Student: The target is a thioesterase from Phycisphaerales: MNVAHHSSYAVWMEIARTDMLRRDGTSYAKLEEQGTYFVVARMSIRYRKPAKYDDDLTVRCWIDTCSGAKLDHAYEIKRGNDLIATAETTLVCVNKNGNIQPIPGGAVN

The starting binder is a nanobody: QVQLVESGGGLVQVGGSLRLSCVVSGSIRALGLIGWYRQAPGKRREMVADITIFGLTNYAGSVKGRFTISRDNAKKTSYLQMNNVKPEDTGVYYCRLENPDVYWGQGTQVTVSS

The two are predicted to dock like this:
Amino acid sequence: MNVAHHSSYAVWMEIARTDMLRRDGTSYAKLEEQGTYFVVARMSIRYRKPAKYDDDLTVRCWIDTCSGAKLDHAYEIKRGNDLIATAETTLVCVNKNGNIQPIPGGAVN
Amino acid sequence: QVQLVESGGGLVQVGGSLRLSCVVSGSIRALGLIGWYRQAPGKRREMVADITIFGLTNYAGSVKGRFTISRDNAKKTSYLQMNNVKPEDTGVYYCRLENPDVYWGQGTQVTVSS
Repeated sequence: MNVAHHSSYAVWMEIARTDMLRRDGTSYAKLEEQGTYFVVARMSIRYRKPAKYDDDLTVRCWIDTCSGAKLDHAYEIKRGNDLIATAETTLVCVNKNGNIQPIPGGAVN
Repeated sequence: QVQLVESGGGLVQVGGSLRLSCVVSGSIRALGLIGWYRQAPGKRREMVADITIFGLTNYAGSVKGRFTISRDNAKKTSYLQMNNVKPEDTGVYYCRLENPDVYWGQGTQVTVSS
């Protein structure tokens, strides 16, 4: 059996978040140049079915909530129409010194 | 089940101002990337402005310095302030939201008269 390792899901979710920023015309690097950093504070994964390394999986990622210093994403991991897993992450905005700060623009909006 | 409703379009004199609003409703809890596109008759729909969840803005060169995009996340609303309008600003203005699917509004007509 070539069942995917747990850590593969975390990597897939990070790629999905990064790709969403890139499509929006920004990046974690650009945000960091502006003094905006994110750390993963929480990750929750609900496994529905096992996945194999060679499976053709699709990851849907969206912003679920954004309030104060917290940015929540939600995820669906599918094989075709087959829901393999769901997940959530909470990112916390910090400055270059590691101190929690409000997400820029979120408070302005 | 996500709806985008534009408002504030109409007739405006050259050099005048107009403010467009886009209200998002439905099953979405947070706005993602939200922005404004426009289409004049016989032309392709073009980006005018967008704004990320982080407040980073991007503008088409033709509107920089004249238009300002903003967002109010609590009201799930985006605004486009159009100042010093020109005849080439005439067209249908569409709101676009991406999170993660792309949603479009029905559009609101802006007509700049000399």

How does it sit?

Tutor: All structures and effects on binding here come from prediction, not laboratory measurement. Numbering runs sequentially along each chain, without an antibody scheme. In CDR1, Arg29 forms a salt bridge with target Asp64. In CDR2, Phe54 lies among the target's hydrophobic Leu21, Leu31, Phe38, Leu71 and Ile103. CDR3 runs along the target strand from Arg60 to Ile63, with Glu98 and Asp101 pairing with target Arg23 and Arg60.

Student: What happens with asparagine in place of the binder's Ala30 and valine in place of Pro100?

Tutor: Ala30 grazes target Ile63, Asp64 and Thr65, while Pro100 packs against target Arg60, Cys61 and Trp62. The mutant ranks far worse, with no reliable pose. Proline's ring may both brace CDR3 and fit the tryptophan, though either substitution could be responsible.

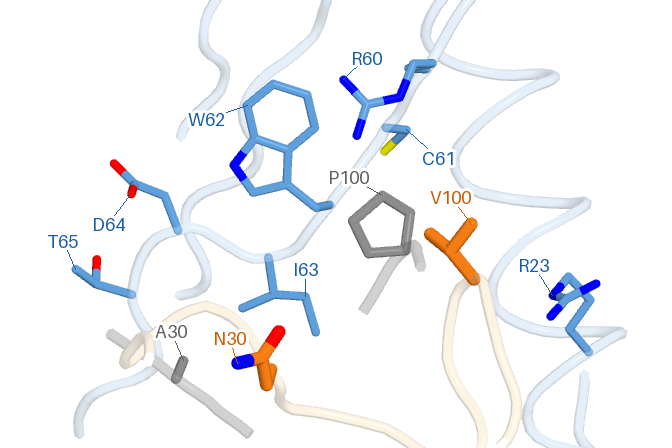
Valine for Pro100 and asparagine for Ala30 near target Arg60 to Thr65, with old side chains gray, new ones orange and target residues blue. Dashes in these pictures mark polar contacts in a single prediction; the text counts only contacts that most of the models share.

Student: And tyrosine in place of Leu33, with lysine in place of Thr52?

Tutor: Leu33 in CDR1 rests on target Asp24, which Thr52 in CDR2 only brushes. The pair is predicted to be neutral. Lys52 packs on Asp24 without a salt bridge, while Tyr33 hardly reaches the target, so gains and losses may cancel. The starting sequence remains the working design.

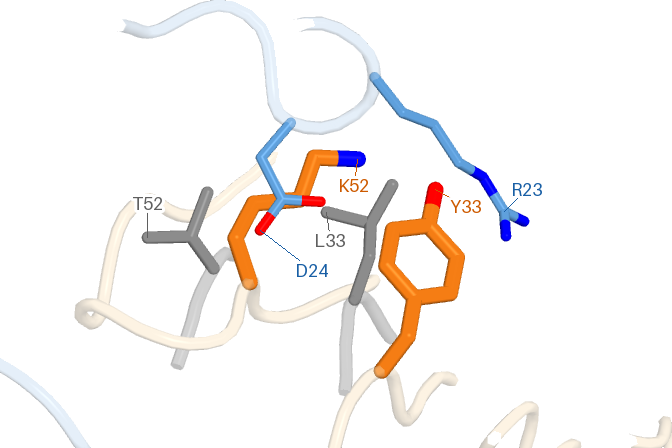
Tyrosine for Leu33 and lysine for Thr52 beside target Arg23 and Asp24.

Student: What about serine in place of both Ala30 and Pro100?

Tutor: These again lie along the target's stretch from Arg60 to Thr65. Predicted affinity falls sharply, and no convincing pose emerges. Serine is small, so lost packing or rigidity seems likelier than crowding.

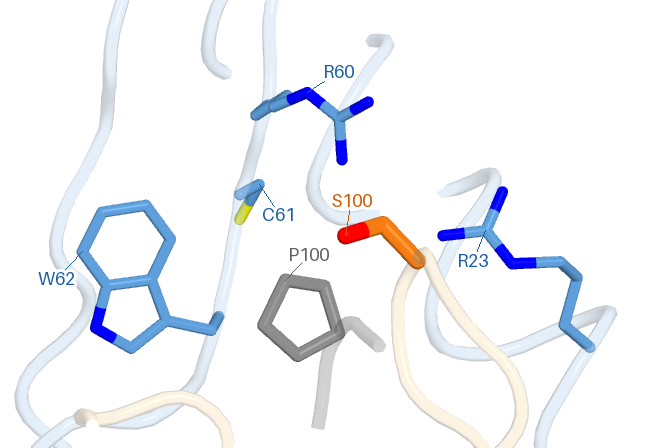
Serine for Pro100 near target Arg23, Arg60, Cys61 and Trp62.

Student: Alanine in place of Arg29 and asparagine in place of Thr52?

Tutor: Arg29 holds the salt bridge to target Asp64, and Thr52 skims target Asp24. The modelled interface improves, making this the working design. Ala29 has no steady contact, but Asn52 packs on Asp24 and hydrogen-bonds to it, and the pose shifts. An amide is a good donor for a carboxylate, which may explain the gain, although neither substitution is isolated.

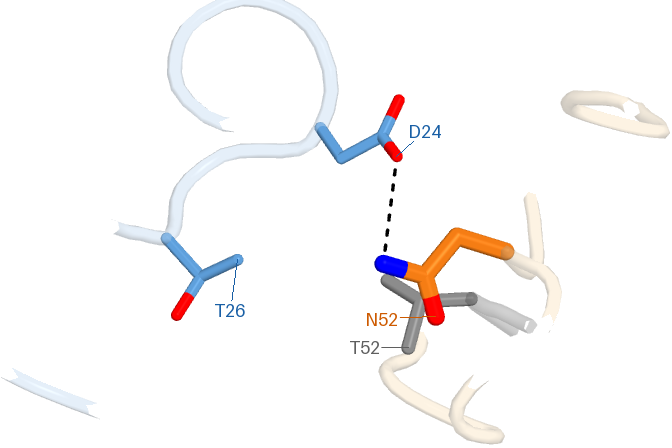
Asparagine for Thr52 beside target Asp24 and Thr26.

Student: Suppose threonine returns in place of Asn52, with serine in place of Pro100.

Tutor: Asn52 bonds to target Asp24, and Pro100 now leans on target Trp62. This mutant is predicted to bind far worse and has no dependable pose. The starting design docked with Thr52, so suspicion falls mainly on losing the proline.

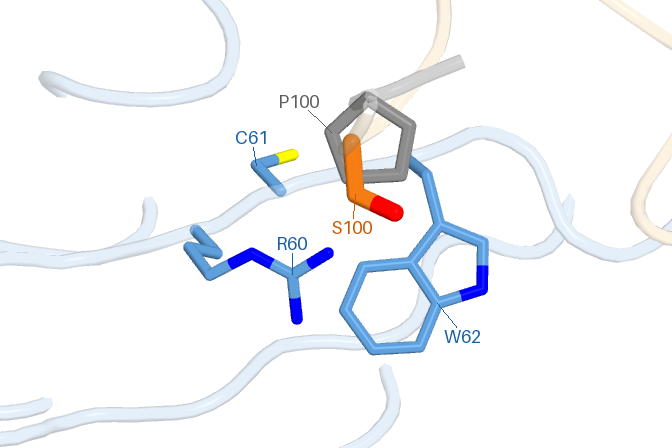
Serine for Pro100, overlaid on the working design's pose, near target Arg60, Cys61 and Trp62.

Student: Tryptophan in place of Glu98 and alanine in place of Asp101?

Tutor: Those acids form salt bridges with target Arg23 and Arg60, respectively. The mutant ranks worse. Trp98 packs on Arg23 and makes a backbone hydrogen bond with it, while Ala101 loses steady contact. Packing apparently cannot make up for both charge pairs.

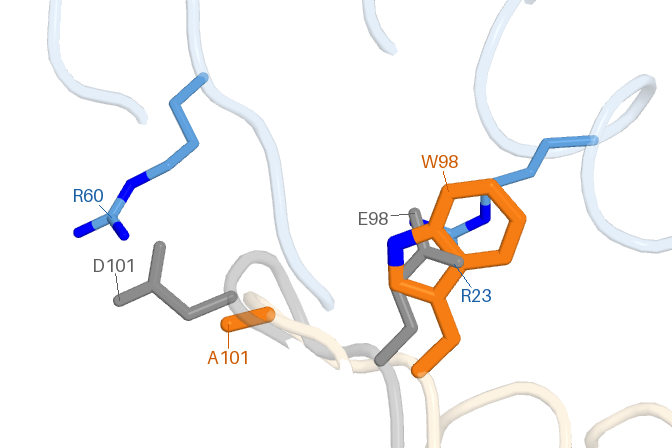
Tryptophan for Glu98 and alanine for Asp101 beside target Arg23 and Arg60.

Student: How about serine in place of Asn52 and proline in place of Phe54?

Tutor: Asn52 engages target Asp24. Phe54 occupies the hydrophobic patch and shares a backbone hydrogen bond with target Gly105. The modelled interface deteriorates severely, leaving the pose uncertain. Proline has neither phenylalanine's reach nor a backbone NH, and serine may fall short of Asp24.

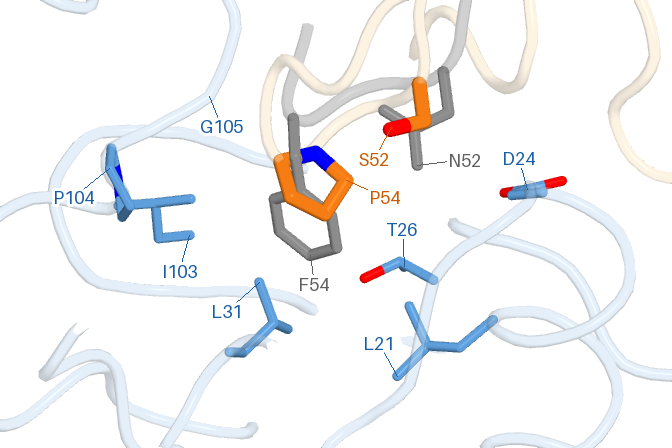
Proline for Phe54 and serine for Asn52 near target Leu21, Asp24, Leu31 and Ile103.

Student: Threonine in place of the binder's Leu31 and glutamine in place of Asn99?

Tutor: That CDR1 leucine touches target Ile63, Thr65 and Asn109. Asn99 in CDR3 packs on target Trp62 and hydrogen-bonds to the backbone of Ile63. Together they are predicted to be strongly deleterious, with no settled pose. Glutamine's extra carbon could misplace the amide, and threonine offers less hydrophobic surface.

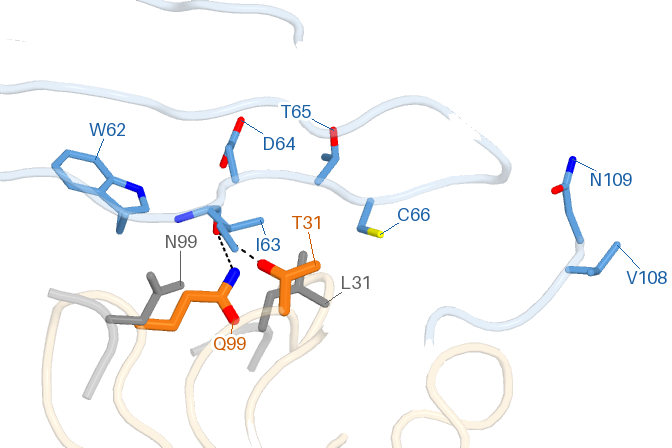
Threonine for binder Leu31 and glutamine for Asn99 along target Trp62 to Cys66.

Student: Aspartate in place of Ala29 and tyrosine in place of the binder's Leu31?

Tutor: Ala29 has no consistent partner, and the leucine lies against target Ile63, Thr65 and Asn109. Predicted affinity is essentially unchanged, so the working design stays. Asp29 is also unengaged, while Tyr31 spreads across target Ile63 to Cys66. There seems to be room for a ring, without clear benefit.

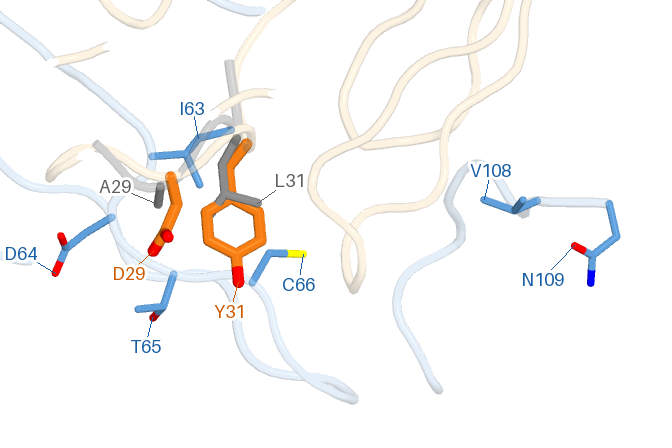
Tyrosine for binder Leu31 and aspartate for Ala29 near target Ile63 to Cys66.

Student: Aspartate in place of Asn52, with isoleucine in place of Phe54?

Tutor: The old residues meet target Asp24 and the hydrophobic patch. The mutant ranks far worse and cannot be placed confidently. Aspartate would set like charges together, and isoleucine, branched near the backbone, may fit the patch poorly.

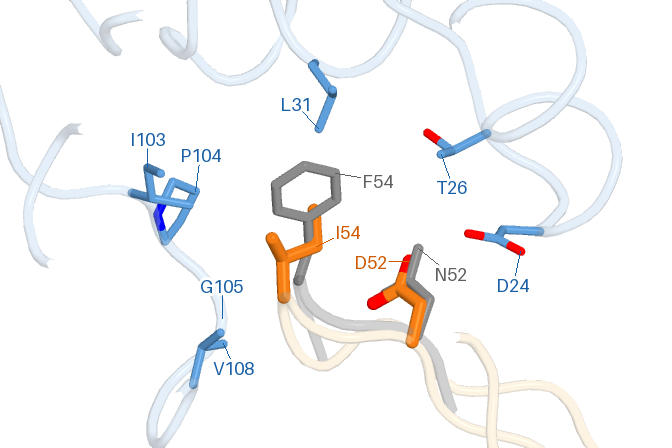
Isoleucine for Phe54 and aspartate for Asn52, overlaid on the working design's pose, near target Asp24, Leu31 and Ile103.

Student: Isoleucine in place of the binder's Leu31 and phenylalanine in place of Asn52?

Tutor: The leucine packs around target Ile63, and the asparagine bonds to target Asp24. Predicted affinity falls steeply, with no trustworthy pose. Phenylalanine brings bulk but no hydrogen-bond donor to the carboxylate, though isoleucine's shape could matter too.

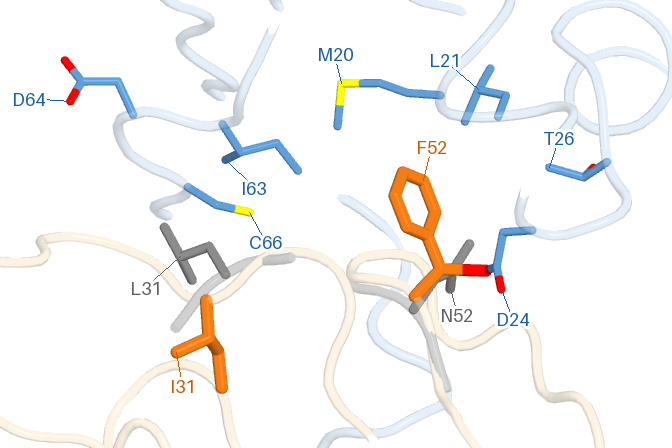
Phenylalanine for Asn52 and isoleucine for binder Leu31 near target Leu21, Asp24 and Ile63.

Student: Valine in place of Phe54 and isoleucine in place of Asn99?

Tutor: Phe54 reaches target Phe38 and its neighbours, while Asn99 holds the backbone of target Ile63. The pair is predicted to bind much worse, and docking is uncertain. Valine is probably too short, and isoleucine's side chain cannot hydrogen-bond.

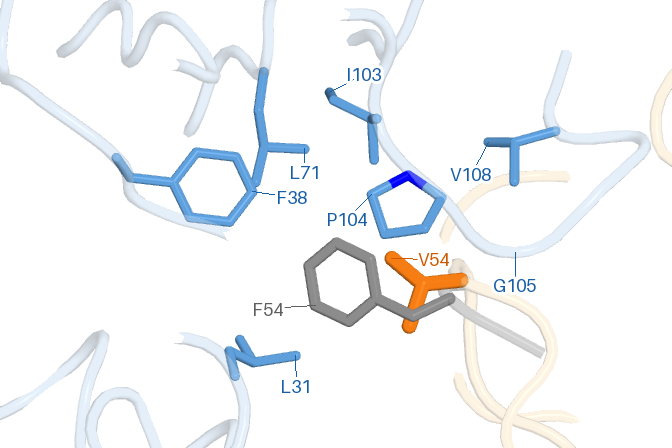
Valine for Phe54, overlaid on the working design's pose, near target Leu31, Phe38, Leu71 and Ile103.

Student: Phenylalanine in place of the binder's Leu31 and threonine in place of Pro100?

Tutor: These contact the target around Ile63 and at Trp62, respectively. The modelled interface deteriorates badly, with no clear pose. Since a similar ring, tyrosine, was accommodated at 31, losing proline is the likelier cause.

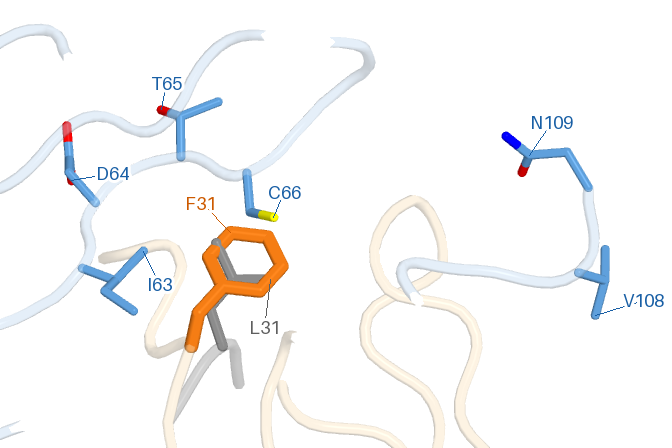
Phenylalanine for binder Leu31 near target Ile63 to Cys66, Val108 and Asn109.

Student: Glutamine in place of Phe54 and leucine in place of Asp101?

Tutor: Phe54 sits in the hydrophobic patch, and Asp101 pairs with target Arg60. This ranks far worse, without a credible pose. Each substitution plausibly mismatches its surroundings: a polar amide among hydrocarbons, and a hydrocarbon facing a charge.

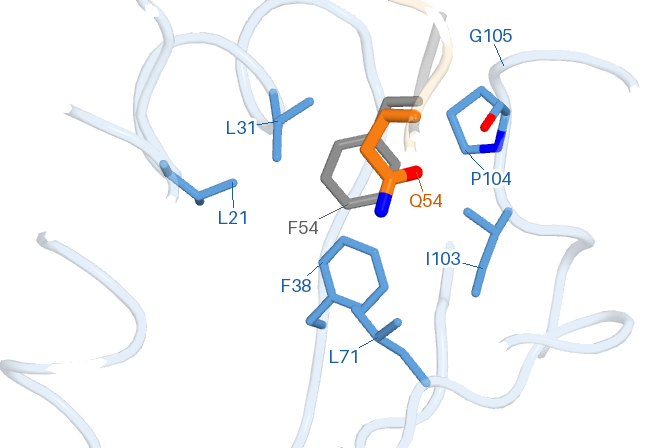
Glutamine for Phe54, overlaid on the working design's pose, near target Leu21, Leu31, Phe38 and Ile103.

Student: Methionine in place of Phe54 and glutamate in place of Asp101?

Tutor: The same patch and salt bridge are involved. Predicted affinity rises, and this becomes the working design. Met54 packs on target Leu31, Phe38 and Ile103, while Glu101 keeps the bridge to Arg60. Both preserve the chemistry and add flexibility, which may ease the fit. Methionine touches less of the patch, however, so its contacts alone do not explain the gain.

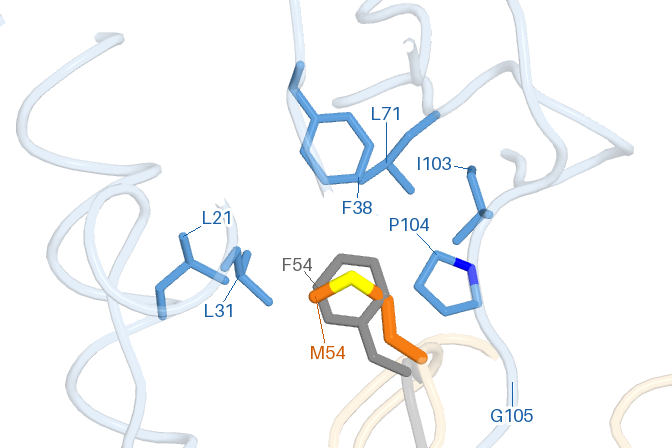
Methionine for Phe54 among target Leu21, Leu31, Phe38, Leu71 and Ile103.

Student: Aspartate in place of Asn58 and leucine in place of Asn99?

Tutor: Both asparagines hydrogen-bond to the target's backbone, Asn58 from CDR2 at Asp24 and Asn99 at Ile63. The combination is predicted to be highly deleterious, and no stable pose appears. Leucine cannot supply that bond, and aspartate brings negative charge near Asp24.

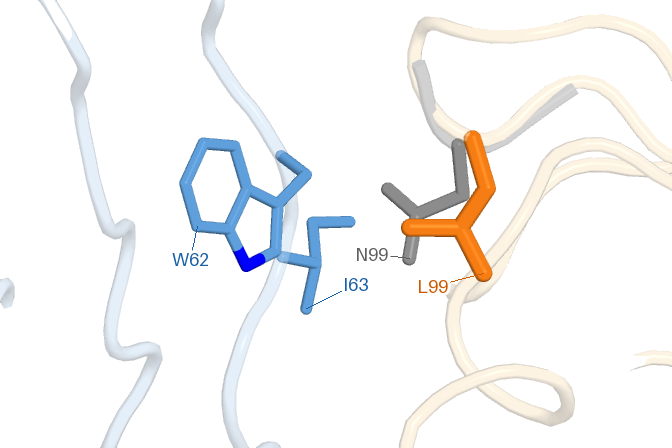
Leucine for Asn99, overlaid on the working design's pose, beside target Trp62 and Ile63.

Student: Alanine in place of Gly32 and glutamine in place of Gly55?

Tutor: Gly32 in CDR1 has no steady contact, and Gly55 in CDR2 just grazes target Gly105 and Gly106. The mutant is predicted to bind better and is carried forward. Ala32 packs on target Ile63 and Gln55 on Gly105. The pose shifts, bringing Ala29 onto target Asp64 and Ala30 onto Ile63, which the binder's Leu31 leaves. Replacing glycines may fill gaps and stiffen the loops.

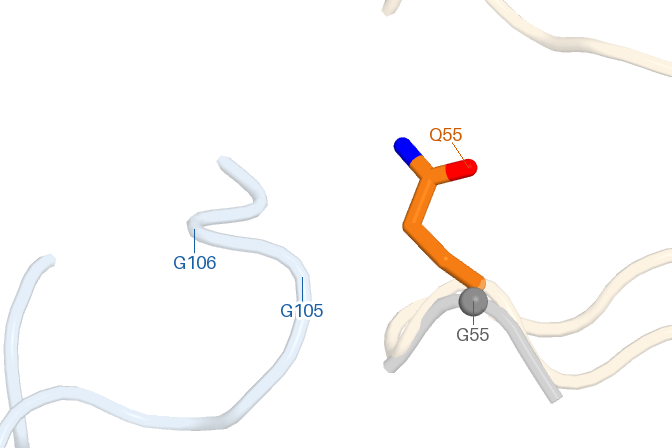
Glutamine for Gly55 beside target Gly105 and Gly106.

Student: Which design is best overall?

Tutor: That one, carrying Ala29, Ala32, Asn52, Met54, Gln55 and Glu101. It ranks far better than the start, with a confidently predicted interface. Its sequence is: QVQLVESGGGLVQVGGSLRLSCVVSGSIAALALIGWYRQAPGKRREMVADINIMQLTNYAGSVKGRFTISRDNAKKTSYLQMNNVKPEDTGVYYCRLENPEVYWGQGTQVTVSS

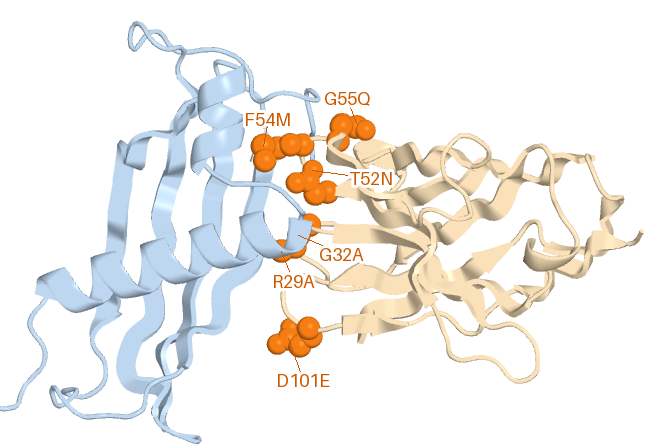
The whole final complex, with the target pale blue, the binder pale orange and side chains that differ from the start as orange spheres.

Student: So what does this target want?

Tutor: The predictions favor a long, flexible hydrophobic side chain at binder position 54 against target Phe38 and Ile103, and amides at 52 and 58 for hydrogen bonds to target Asp24. In CDR3, they favor acids at 98 and 101 facing target Arg23 and Arg60, Asn99 reaching the backbone of target Ile63, and Pro100 against Trp62. Alanine at 32 and glutamine at 55 add packing, while the salt bridge from 29 appears dispensable.

Substitutions came in pairs, so individual blame is inferred. Still, the predictions argue against replacing Pro100 or Asn99, removing both CDR3 acids, placing negative charge near target Asp24, or putting a short, beta-branched or polar side chain at 54.